# Substitutions in an antibody Fv against rubredoxin

The target was rubredoxin from Dubosiella newyorkensis.

Target sequence: MEAFDTAVQLEPKTDVWVCTVCGWMYDPKLGLPAKGIEPGTSFEDLPYDFVCPLCHAPKSDFVMKVEVNPDDGGESITNA

Starting Fv, numbered sequentially along each chain: VH: EVQLLESGGGLVQPGGSLRLSCAASGFTLNFGLSSWVRQAPGKGLEWVSAIVGSGGSTYYADSVKGRFTISRDNSKNTLYLQMNSLRAEDTAVYYCAKYYLGNLYWGQGTLVTVSS VL: DIQMTQSPSSLSASVGDRVTITCRASQSISDFVNWYQQKPGKAPKLLIYAADILQSGVPSRFSGSGSGTDFTLTISSLQPEDFATYYCQQGDYKSLYTFGQGTKVEIK

In silico complex, binder last:
């Protein structure tokens, strides 16, 4: 349980986020080094003006991978 | 396996109508970007229309606004393009296209010929 | 709408040649350019996005550059499988992904 693990400094968030426009995925483990985003950077810590590098949709058009209903095709988008 | 299959193309006279269908298998069409792209003989690719997200926002090229309607039937996992008031310059192979898992997938295309 | 103009419309080249294709946007689009390869009877394949980011699985002989209005796709040493038609695309979905006219790369 994460609550009992908080005796140490909180771990960086590693949730994958998916562009709802085109399906491009932001993986914090990979970052986007070509655009100055280091590996380990959580989606939440990305600049407010971050855009999808593939389709240029705004940050607000991304959803966390697990927020999508698996039966409605969310798993299809996140099964990269 | 992801597959897209277009149908409904054919020969039609100017001013006529056609409805194109794109049946999807291996994924669902109810999320992300689904689009129609055409390629006139000897010409490049032109994205014509798109339907985006679960709410189904639609977008159209200026050349087809008011004449073409994109729609999606999630229960049949099928994308449609209703084409009205067809003109000779609409002659093209029409592809449906879908981003899935970071890749752009295309069907094999259906030919629409608008000619007297 | 943003117009994307490619140059040249076709070129002939030999295996091993360096190939350069250019694309000009009718107005500034920052780095919002994608590049695709299309072979006859096949779906287009994404090569480069955001002007200079190589899509996973694409050979490193492909590279892209540019910002603003002028963009370039380079193939550093042309291979037999690279004979194809190449398209640039403006990548803003609200502008409906405007494509260039294409550049056909043929065997000399």
């Amino acid at each position: 349980m994460e609550a009992f693990d908080t005796a140490v400094q909180l771990e960086p968030k590693t949730d994958v986020w998916v562009c709802t426009v085109c399906g491009w995925m932001y993986d914090p483990k990979l970052g986007l080094p070509a655009k100055g985003i280091e590996p380990g950077t959580s989606f939440e810590d990305l600049p407010y003006d971050f855009v999808c590098p593939l389709c240029h949709a705004p940050k607000s058009d991304f959803v966390m991978k697990v927020e999508v209903n698996p039966d409605d095709g969310g798993e299809s988008i996140t099964n990269a | 396996e992801v597959q897209l299959l277009e149908s409904g193309g054919g020969l039609v006279q100017p001013g006529g109508s056609l409805r194109l269908s794109c049946a999807a298998s291996g994924f669902t069409l109810n999320f992300g970007l689904s689009s129609w792209v055409r390629q006139a003989p000897g010409k490049g690719l032109e994205w014509v229309s798109a339907i985006v997200g679960s709410g189904g926002s639609t977008y159209y090229a200026d050349s087809v606004k008011g004449r073409f309607t994109i729609s999606r039937d999630n229960s049949k996992n099928t994308l449609y393009l209703q084409m009205n008031s067809l003109r000779a310059e609409d002659t093209a192979v029409y592809y449906c296209a879908k981003y899935y898992l970071g890749n752009l997938y295309w069907g094999q295309g259906t030919l629409v010929t608008v000619s007297s | 709408d943003i117009q994307m103009t490619q140059s040249p419309s076709s070129l002939s080249a030999s295996v091993g040649d360096r190939v350069t294709i250019t694309c000009r946007a009718s107005q500034s689009i920052s780095d919002f350019v994608n590049w695709y390869q299309q072979k006859p009877g096949k779906a287009p394949k994404l090569l480069i996005y955001a002007a200079d980011i190589l899509q996973s699985g694409v050979p490193s002989r492909f590279s892209g550059s540019g910002s603003g209005t002028d963009f370039t796709l380079t193939i550093s040493s042309l291979q037999p499988e690279d004979f194809a038609t190449y398209y640039c695309q403006q990548g803003d979905y609200k502008s409906l992904y405007t494509f260039g006219q294409g550049t056909k790369v043929e065997i000399k």

All structures and binding changes here were predicted computationally, not observed in experiments.

## Step 1: light-chain F to H at position 32 and I to D at 53

Light-chain F32 rested against target V51 and H56, and light-chain I53 against target L32 and K35. Introduced into the starting design, the first parent, these substitutions were a large setback for predicted binding. No reliable complex emerged, so the loss of hydrophobic packing was only a plausible cause. Neither was kept.

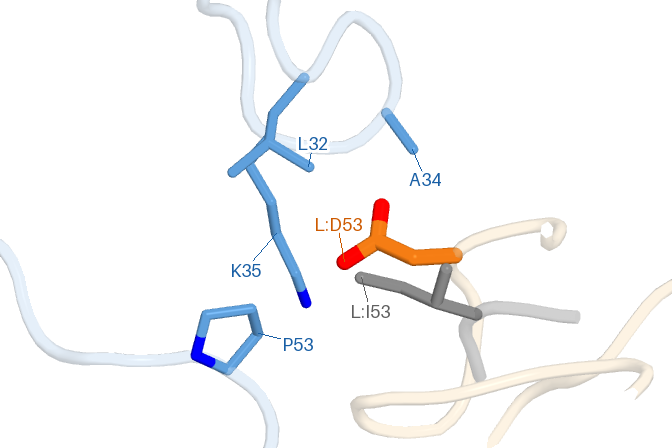
Light-chain I to D at position 53 near target L32 and K35, with the old side chain gray, the new one orange and target residues blue. Throughout, dashed lines are the polar contacts of just the one model drawn; the text goes by what most predictions agree on, which may be fewer bonds.

## Step 2: light-chain N to R at position 34, Y to D at 49 and D to N at 52

In the light chain, N34 grazed target L54, Y49 covered target P53 and L54, and D52 formed a salt bridge with target K35. The substitutions left a weaker predicted binder, so the parent stayed. The variant could not be placed reliably; losing aromatic packing and a charge pair may have contributed.

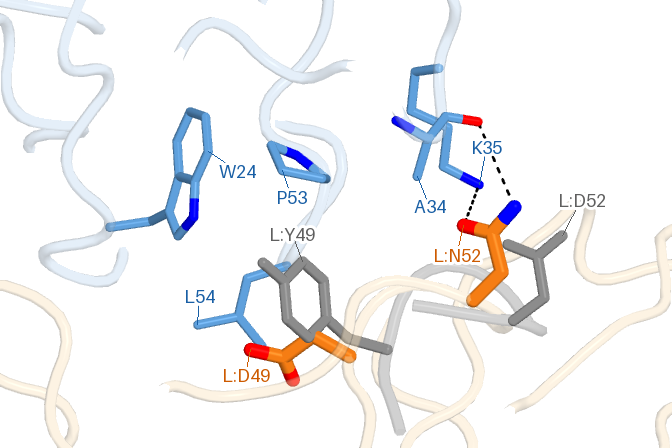
Light-chain Y to D at position 49 and D to N at 52, near target K35, P53 and L54.

## Step 3: heavy-chain L to G at position 101; light-chain F to R at 32

Heavy-chain L101 had no stable contact, while light-chain F32 touched target V51 and H56. The predicted verdict was a gain, and this became the parent.

The binder shifted, with its G101 brushing target M25 and its R32 retaining target H56. Heavy-chain G53 gained a backbone hydrogen bond to target V21. Glycine may have let the loop settle, and arginine may have suited this acidic target, but their effects were inseparable.

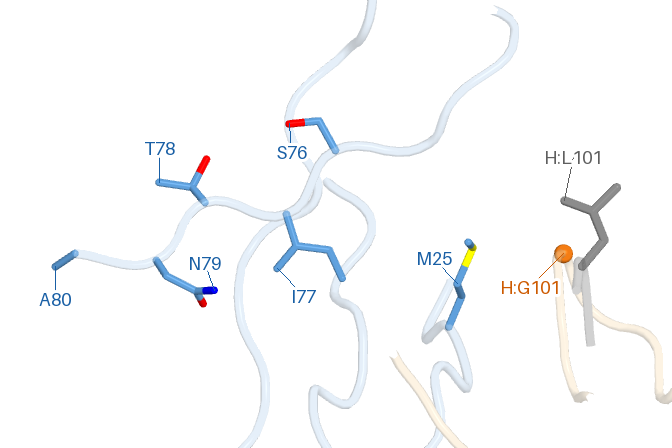
Heavy-chain L to G at position 101, near target M25 and T78.

## Step 4: heavy-chain F to L at position 31; light-chain Y to D at 49 and D to P at 52

Heavy-chain F31 touched target V18 and T20. Light-chain Y49 hydrogen-bonded to target W24 and covered P53 and L54, while light-chain D52 paired with target K35. With these substitutions applied, predicted binding fell sharply, and they were dropped. No dependable structure resulted, as in step 2, which disturbed the same two light-chain positions.

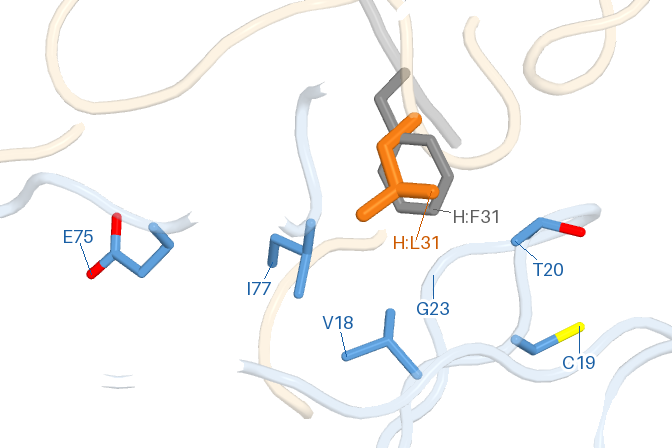
Heavy-chain F to L at position 31, near target V18 and T20.

## Step 5: light-chain V to L at position 33 and I to L at 53

Light-chain V33 lacked a steady contact, and light-chain I53 lay against target L32, K35 and P53. Introduced together, the leucines were neutral for predicted binding and were not adopted. In a shifted complex, light-chain L33 grazed target H56 and light-chain L53 kept only target K35. The isoleucine's broader packing seemed dispensable.

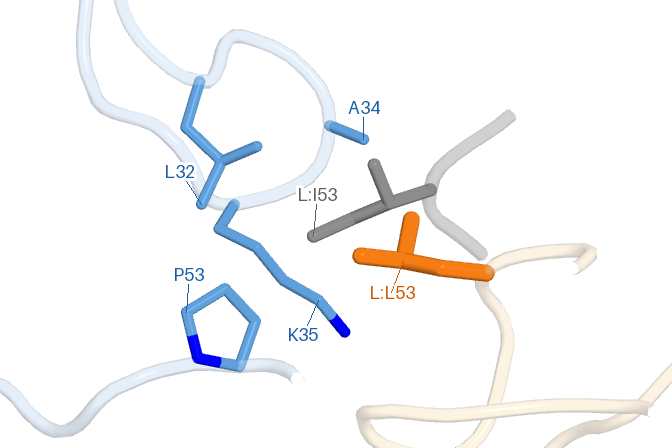
Light-chain I to L at position 53, near target L32, K35 and P53.

## Step 6: heavy-chain G to I at position 53 and Y to F at 99

Heavy-chain G53 shared a backbone hydrogen bond with target V21, and heavy-chain Y99 contacted target G23, W24 and L54. The pair left the Fv a weaker predicted binder and was discarded. The isoleucine made no lasting contact, whereas the phenylalanine preserved the packing and added target C22. Either the lost backbone bond or the missing hydroxyl could have mattered.

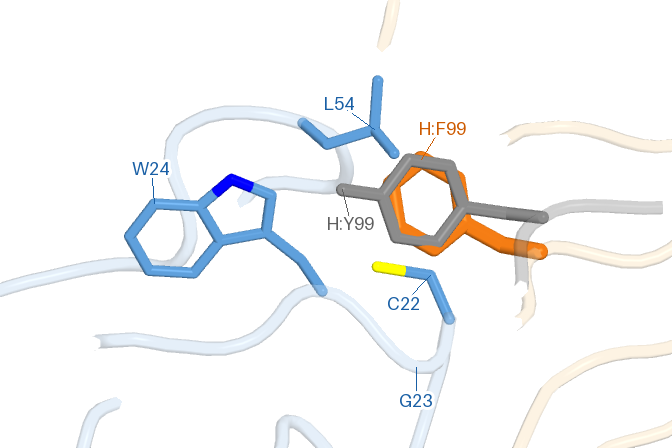
Heavy-chain Y to F at position 99, near target C22, W24 and L54.

## Step 7: heavy-chain Y to F at position 99; light-chain R to Y at 32 and V to L at 33

Heavy-chain Y99 met target G23, W24 and L54, light-chain R32 met target H56, and light-chain V33 had no steady partner. The computed verdict was a loss, and the parent stood. Heavy-chain F99 touched target C22 and L54, while light-chain Y32 still reached target H56. The backbone bond to target V21 vanished again. Suspicion fell on the phenylalanine shared with step 6, though it was never tested alone.

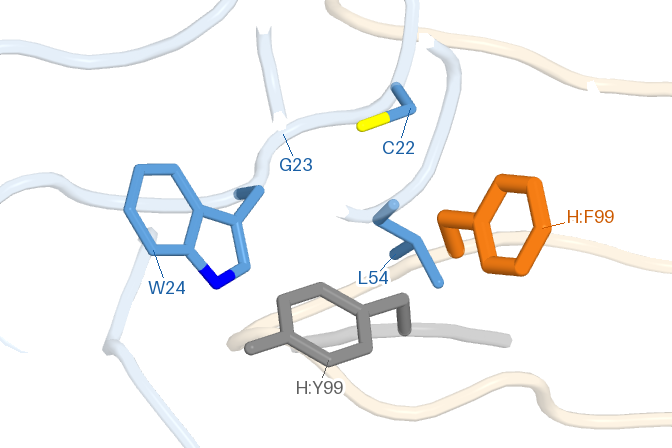
Heavy-chain Y to F at position 99, beside target C22, G23 and L54.

## Step 8: heavy-chain G to L at position 101; light-chain R to F at 32 and V to L at 33

Heavy-chain G101 skimmed target M25, light-chain R32 touched target H56, and light-chain V33 made no regular contact. Once the substitutions were applied, modelled binding went down, so none was kept. Light-chain F32 regained target V51, but heavy-chain G53 lost its bond to target V21. This essentially undid step 3, supporting the value of the glycine, the arginine or both.

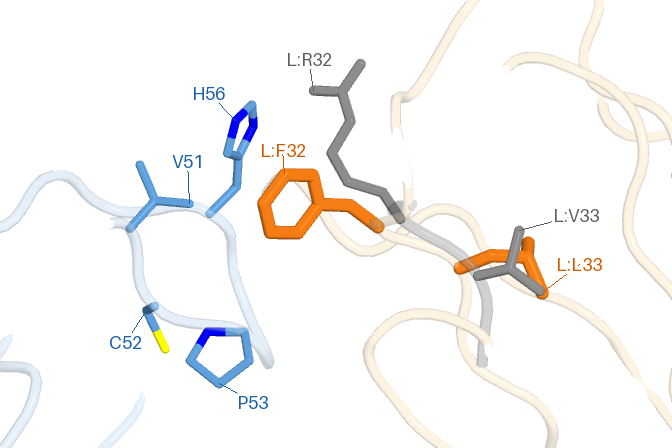
Light-chain R to F at position 32 and V to L at 33, near target V51 and H56.

## Step 9: heavy-chain F to I at position 31; light-chain D to P at 31, Y to N at 49 and Y to F at 93

Heavy-chain F31 contacted target V18 and T20. In the light chain, D31 paired with target K35, Y49 covered target W24, P53 and L54, and Y93 met target V21 and C55. This set was a major setback for predicted binding and was rejected. No trustworthy complex formed; removing a salt bridge along with the ring at light-chain position 49 was a possible cause.

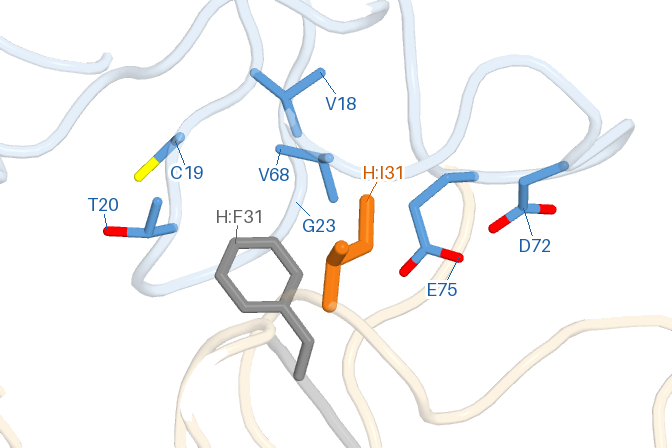
Heavy-chain F to I at position 31, near target V18 and T20.

## Step 10: heavy-chain V to I at position 52; light-chain R to Y at 32

Heavy-chain V52 sat against target V21, and light-chain R32 against target H56. The substitutions left an about equally good predicted binder, and the parent was retained. Both new residues preserved those contacts. The apparent tolerance for this tyrosine strengthened the case against heavy-chain F99 in step 7.

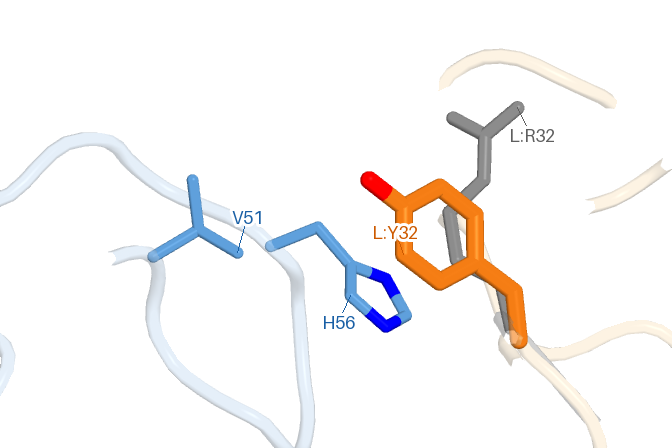
Light-chain R to Y at position 32, near target V51 and H56.

## Step 11: heavy-chain L to F at position 33 and G to T at 101; light-chain D to Y at 52

Heavy-chain L33 held target C22 through packing and a backbone hydrogen bond, heavy-chain G101 brushed target M25, and light-chain D52 paired with target K35. The predicted verdict was a heavy loss, leaving the parent unchanged. The phenylalanine switched to target V21, the threonine leaned on target M25, and the tyrosine found no stable partner. The broken salt bridge or the added bulk may have been responsible.

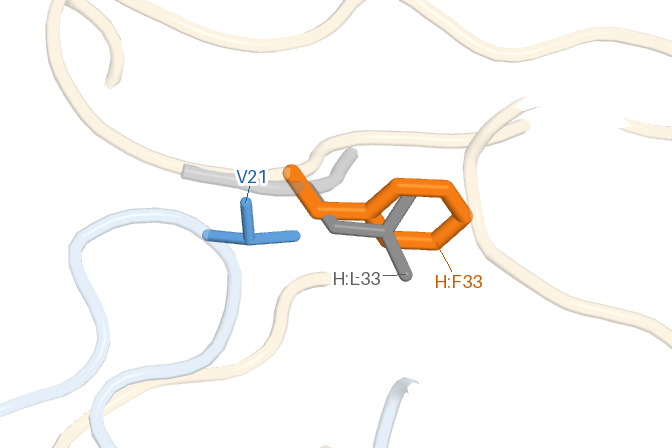
Heavy-chain L to F at position 33 near target V21, with the parent overlaid on the new pose.

## Step 12: heavy-chain F to S at position 31; light-chain V to L at 33 and I to L at 53

Heavy-chain F31 lay against target V18 and T20, light-chain V33 had no steady contact, and light-chain I53 touched target L32, K35 and P53. With these applied, predicted binding went up, giving a new parent.

The serine only skimmed target G73 and E75, but the complex shifted, bringing heavy-chain Y99 onto target C22 and C55. The two leucines alone had been neutral in step 5, so the serine appeared decisive in this background. A small polar residue may have allowed better seating elsewhere.

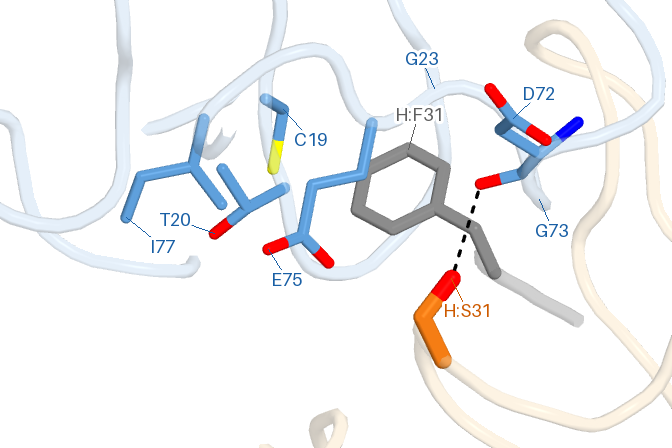
Heavy-chain F to S at position 31, near target T20, G73 and E75.

## Step 13: heavy-chain N to R at position 30; light-chain D to E at 31 and R to F at 32

Heavy-chain N30 had no consistent contact, light-chain D31 paired with target K35, and light-chain R32 now touched target V51 and H56. The substitutions were a setback for computed binding and were dropped. The new residues kept those contacts, but light-chain N34 lost its hydrogen bonds to target L54 and H56, suggesting an indirect cost.

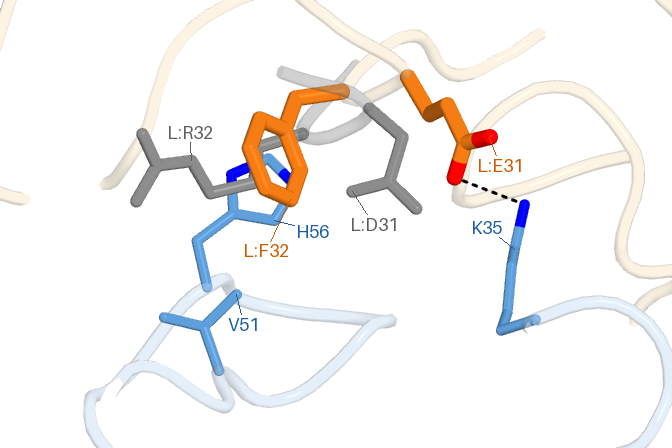
Light-chain R to F at position 32 and D to E at 31, near target K35, V51 and H56.

## Step 14: light-chain N to Y at position 34, Y to M at 49 and D to S at 92

Light-chain N34 hydrogen-bonded to the target's H56 and L54 backbone. Light-chain Y49 covered target P53 and L54, and light-chain D92 touched target H56. These changes left a far weaker predicted binder and were not kept. The methionine and serine maintained their packing, but light-chain Y34 bonded only to target L54. The binder shifted, perhaps because tyrosine was too large for the asparagine's place.

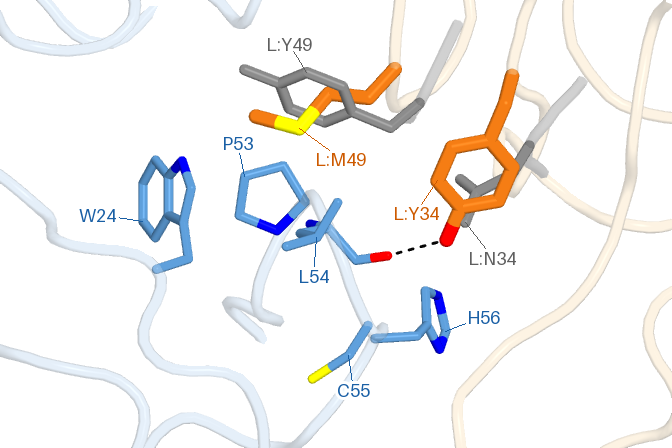
Light-chain Y to M at position 49 and N to Y at 34, near target P53, L54 and H56.

## Step 15: heavy-chain S to L at position 31; light-chain R to Y at 32, L to Y at 53 and Y to T at 97

Heavy-chain S31 grazed target G73 and E75. In the light chain, R32 met target V51 and H56, L53 met target K35, and Y97 hydrogen-bonded to the target's C55 backbone. The predicted verdict was a large loss, so the parent remained. Without a credible structure the cause was unclear, though threonine was probably too short to reach target C55.

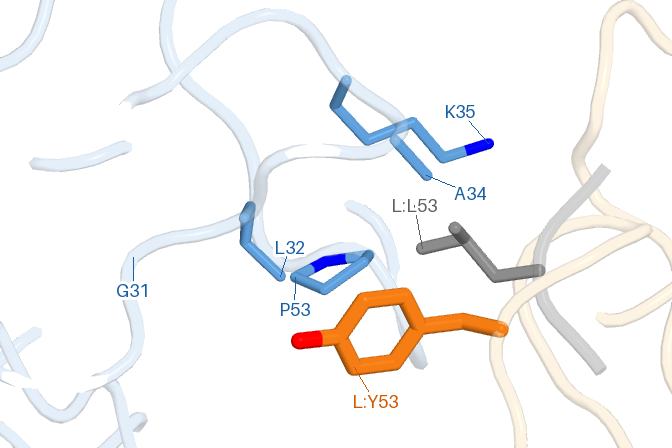
Light-chain L to Y at position 53, near target L32 and K35.

## Step 16: heavy-chain S to R at position 31; light-chain Y to W at 49 and D to S at 52

Heavy-chain S31 lightly touched target G73 and E75, light-chain Y49 rested on target P53 and L54, and light-chain D52 paired with target K35. When these substitutions went in, predicted binding dropped steeply, and they were discarded. No convincing placement emerged. Every variant that removed light-chain D52 had fared poorly, hinting that its charge mattered, although other substitutions always accompanied it.

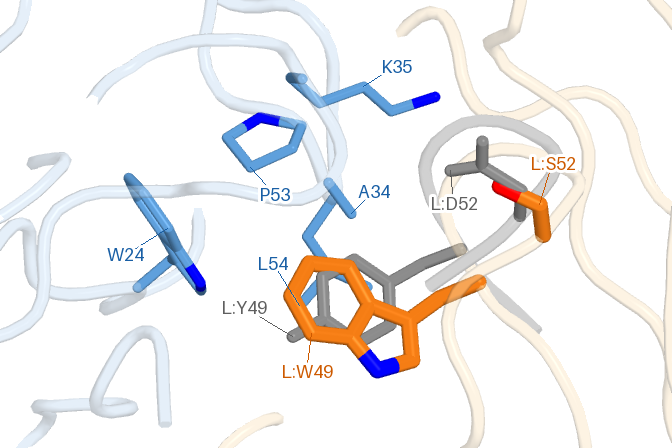
Light-chain Y to W at position 49 and D to S at 52, near target K35, P53 and L54.

## Step 17: heavy-chain L to M at position 33 and N to D at 103; light-chain S to K at 30 and S to T at 95

Heavy-chain L33 held target V21 by packing and a backbone hydrogen bond, and heavy-chain N103 brushed target C22 and L54. Neither light-chain serine had a steady contact. Introduced together, the substitutions improved predicted binding and were carried forward.

Light-chain K30 formed a salt bridge with target D49, and light-chain Y93 gained packing against target A57. Contacts at the other substituted positions were unchanged, making the new charge pair a likely but unproven explanation.

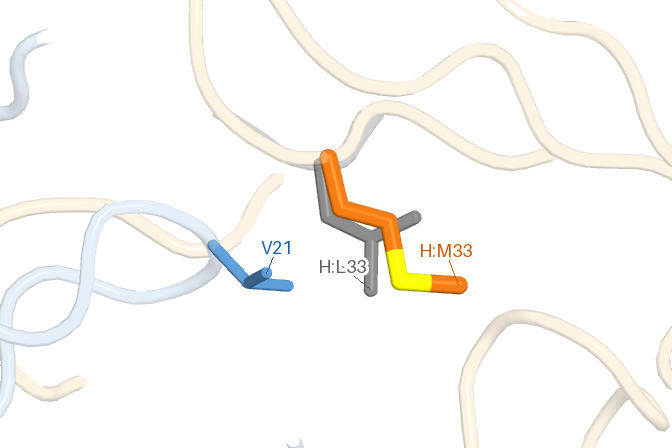
Heavy-chain L to M at position 33, beside target V21.

## Step 18: heavy-chain Y to R at position 99; light-chain R to D at 32

Heavy-chain Y99 nestled against target C22, L54 and C55. Light-chain R32 touched target V51 and H56 and hydrogen-bonded to the target's D49 backbone. The pair left a much weaker predicted binder and was rejected. In the shifted complex, the arginine kept only target C22 and the aspartate only target H56, while light-chain K30 lost its salt bridge. Lost aromatic packing and repulsion from target D49 were both plausible causes.

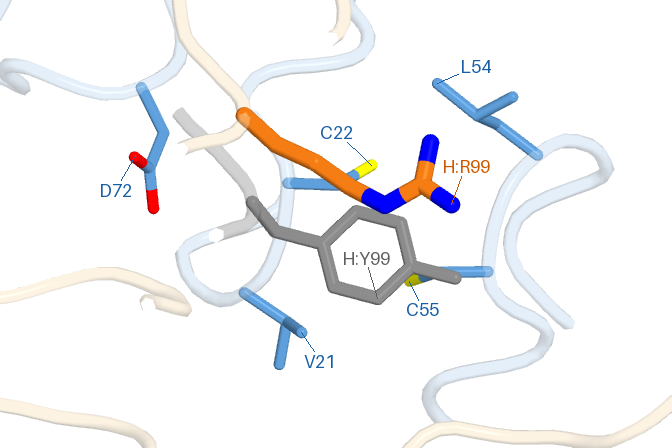
Heavy-chain Y to R at position 99, near target C22, L54 and C55.

## The resulting design and what the target favors

The design from step 17 was the best overall, with far better predicted binding than the start and a confidently modelled interface.

Final sequences: VH: EVQLLESGGGLVQPGGSLRLSCAASGFTLNSGMSSWVRQAPGKGLEWVSAIVGSGGSTYYADSVKGRFTISRDNSKNTLYLQMNSLRAEDTAVYYCAKYYGGDLYWGQGTLVTVSS VL: DIQMTQSPSSLSASVGDRVTITCRASQSIKDRLNWYQQKPGKAPKLLIYAADLLQSGVPSRFSGSGSGTDFTLTISSLQPEDFATYYCQQGDYKTLYTFGQGTKVEIK

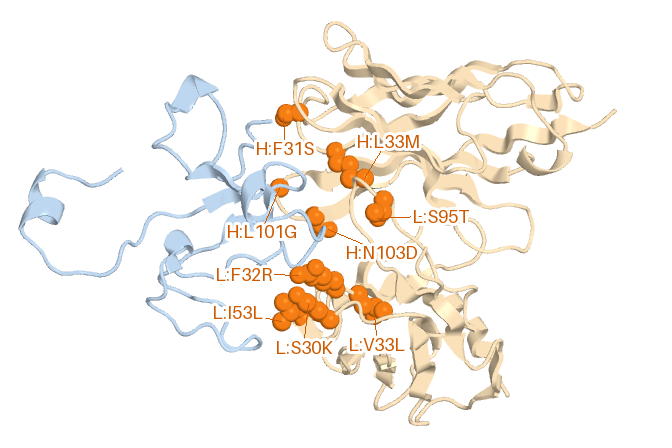
The whole final complex, with the target pale blue, the binder pale orange and side chains that differ from the start as orange spheres.

The predictions favored tyrosines against the target's cysteine-bearing loops: heavy-chain Y99 on target C22, L54 and C55, light-chain Y49 on target P53 and L54, and light-chain Y97 on target C55. Around them, they favored a flexible hydrophobic residue at heavy-chain position 33 against target V21, and a compact hydrogen-bonding residue, light-chain N34, beside target L54 and H56.

The preferred charges matched their neighbors, with light-chain D31 and D52 facing target K35, and light-chain K30 and R32 near target D49. Small residues were favored at heavy-chain position 31 and, less certainly, 101.

The predictions argued against restoring bulk at those two positions, replacing the central tyrosines, removing the acids around target K35, or placing an acid at light-chain position 32. These warnings came from combined substitutions, so each position's share remained uncertain.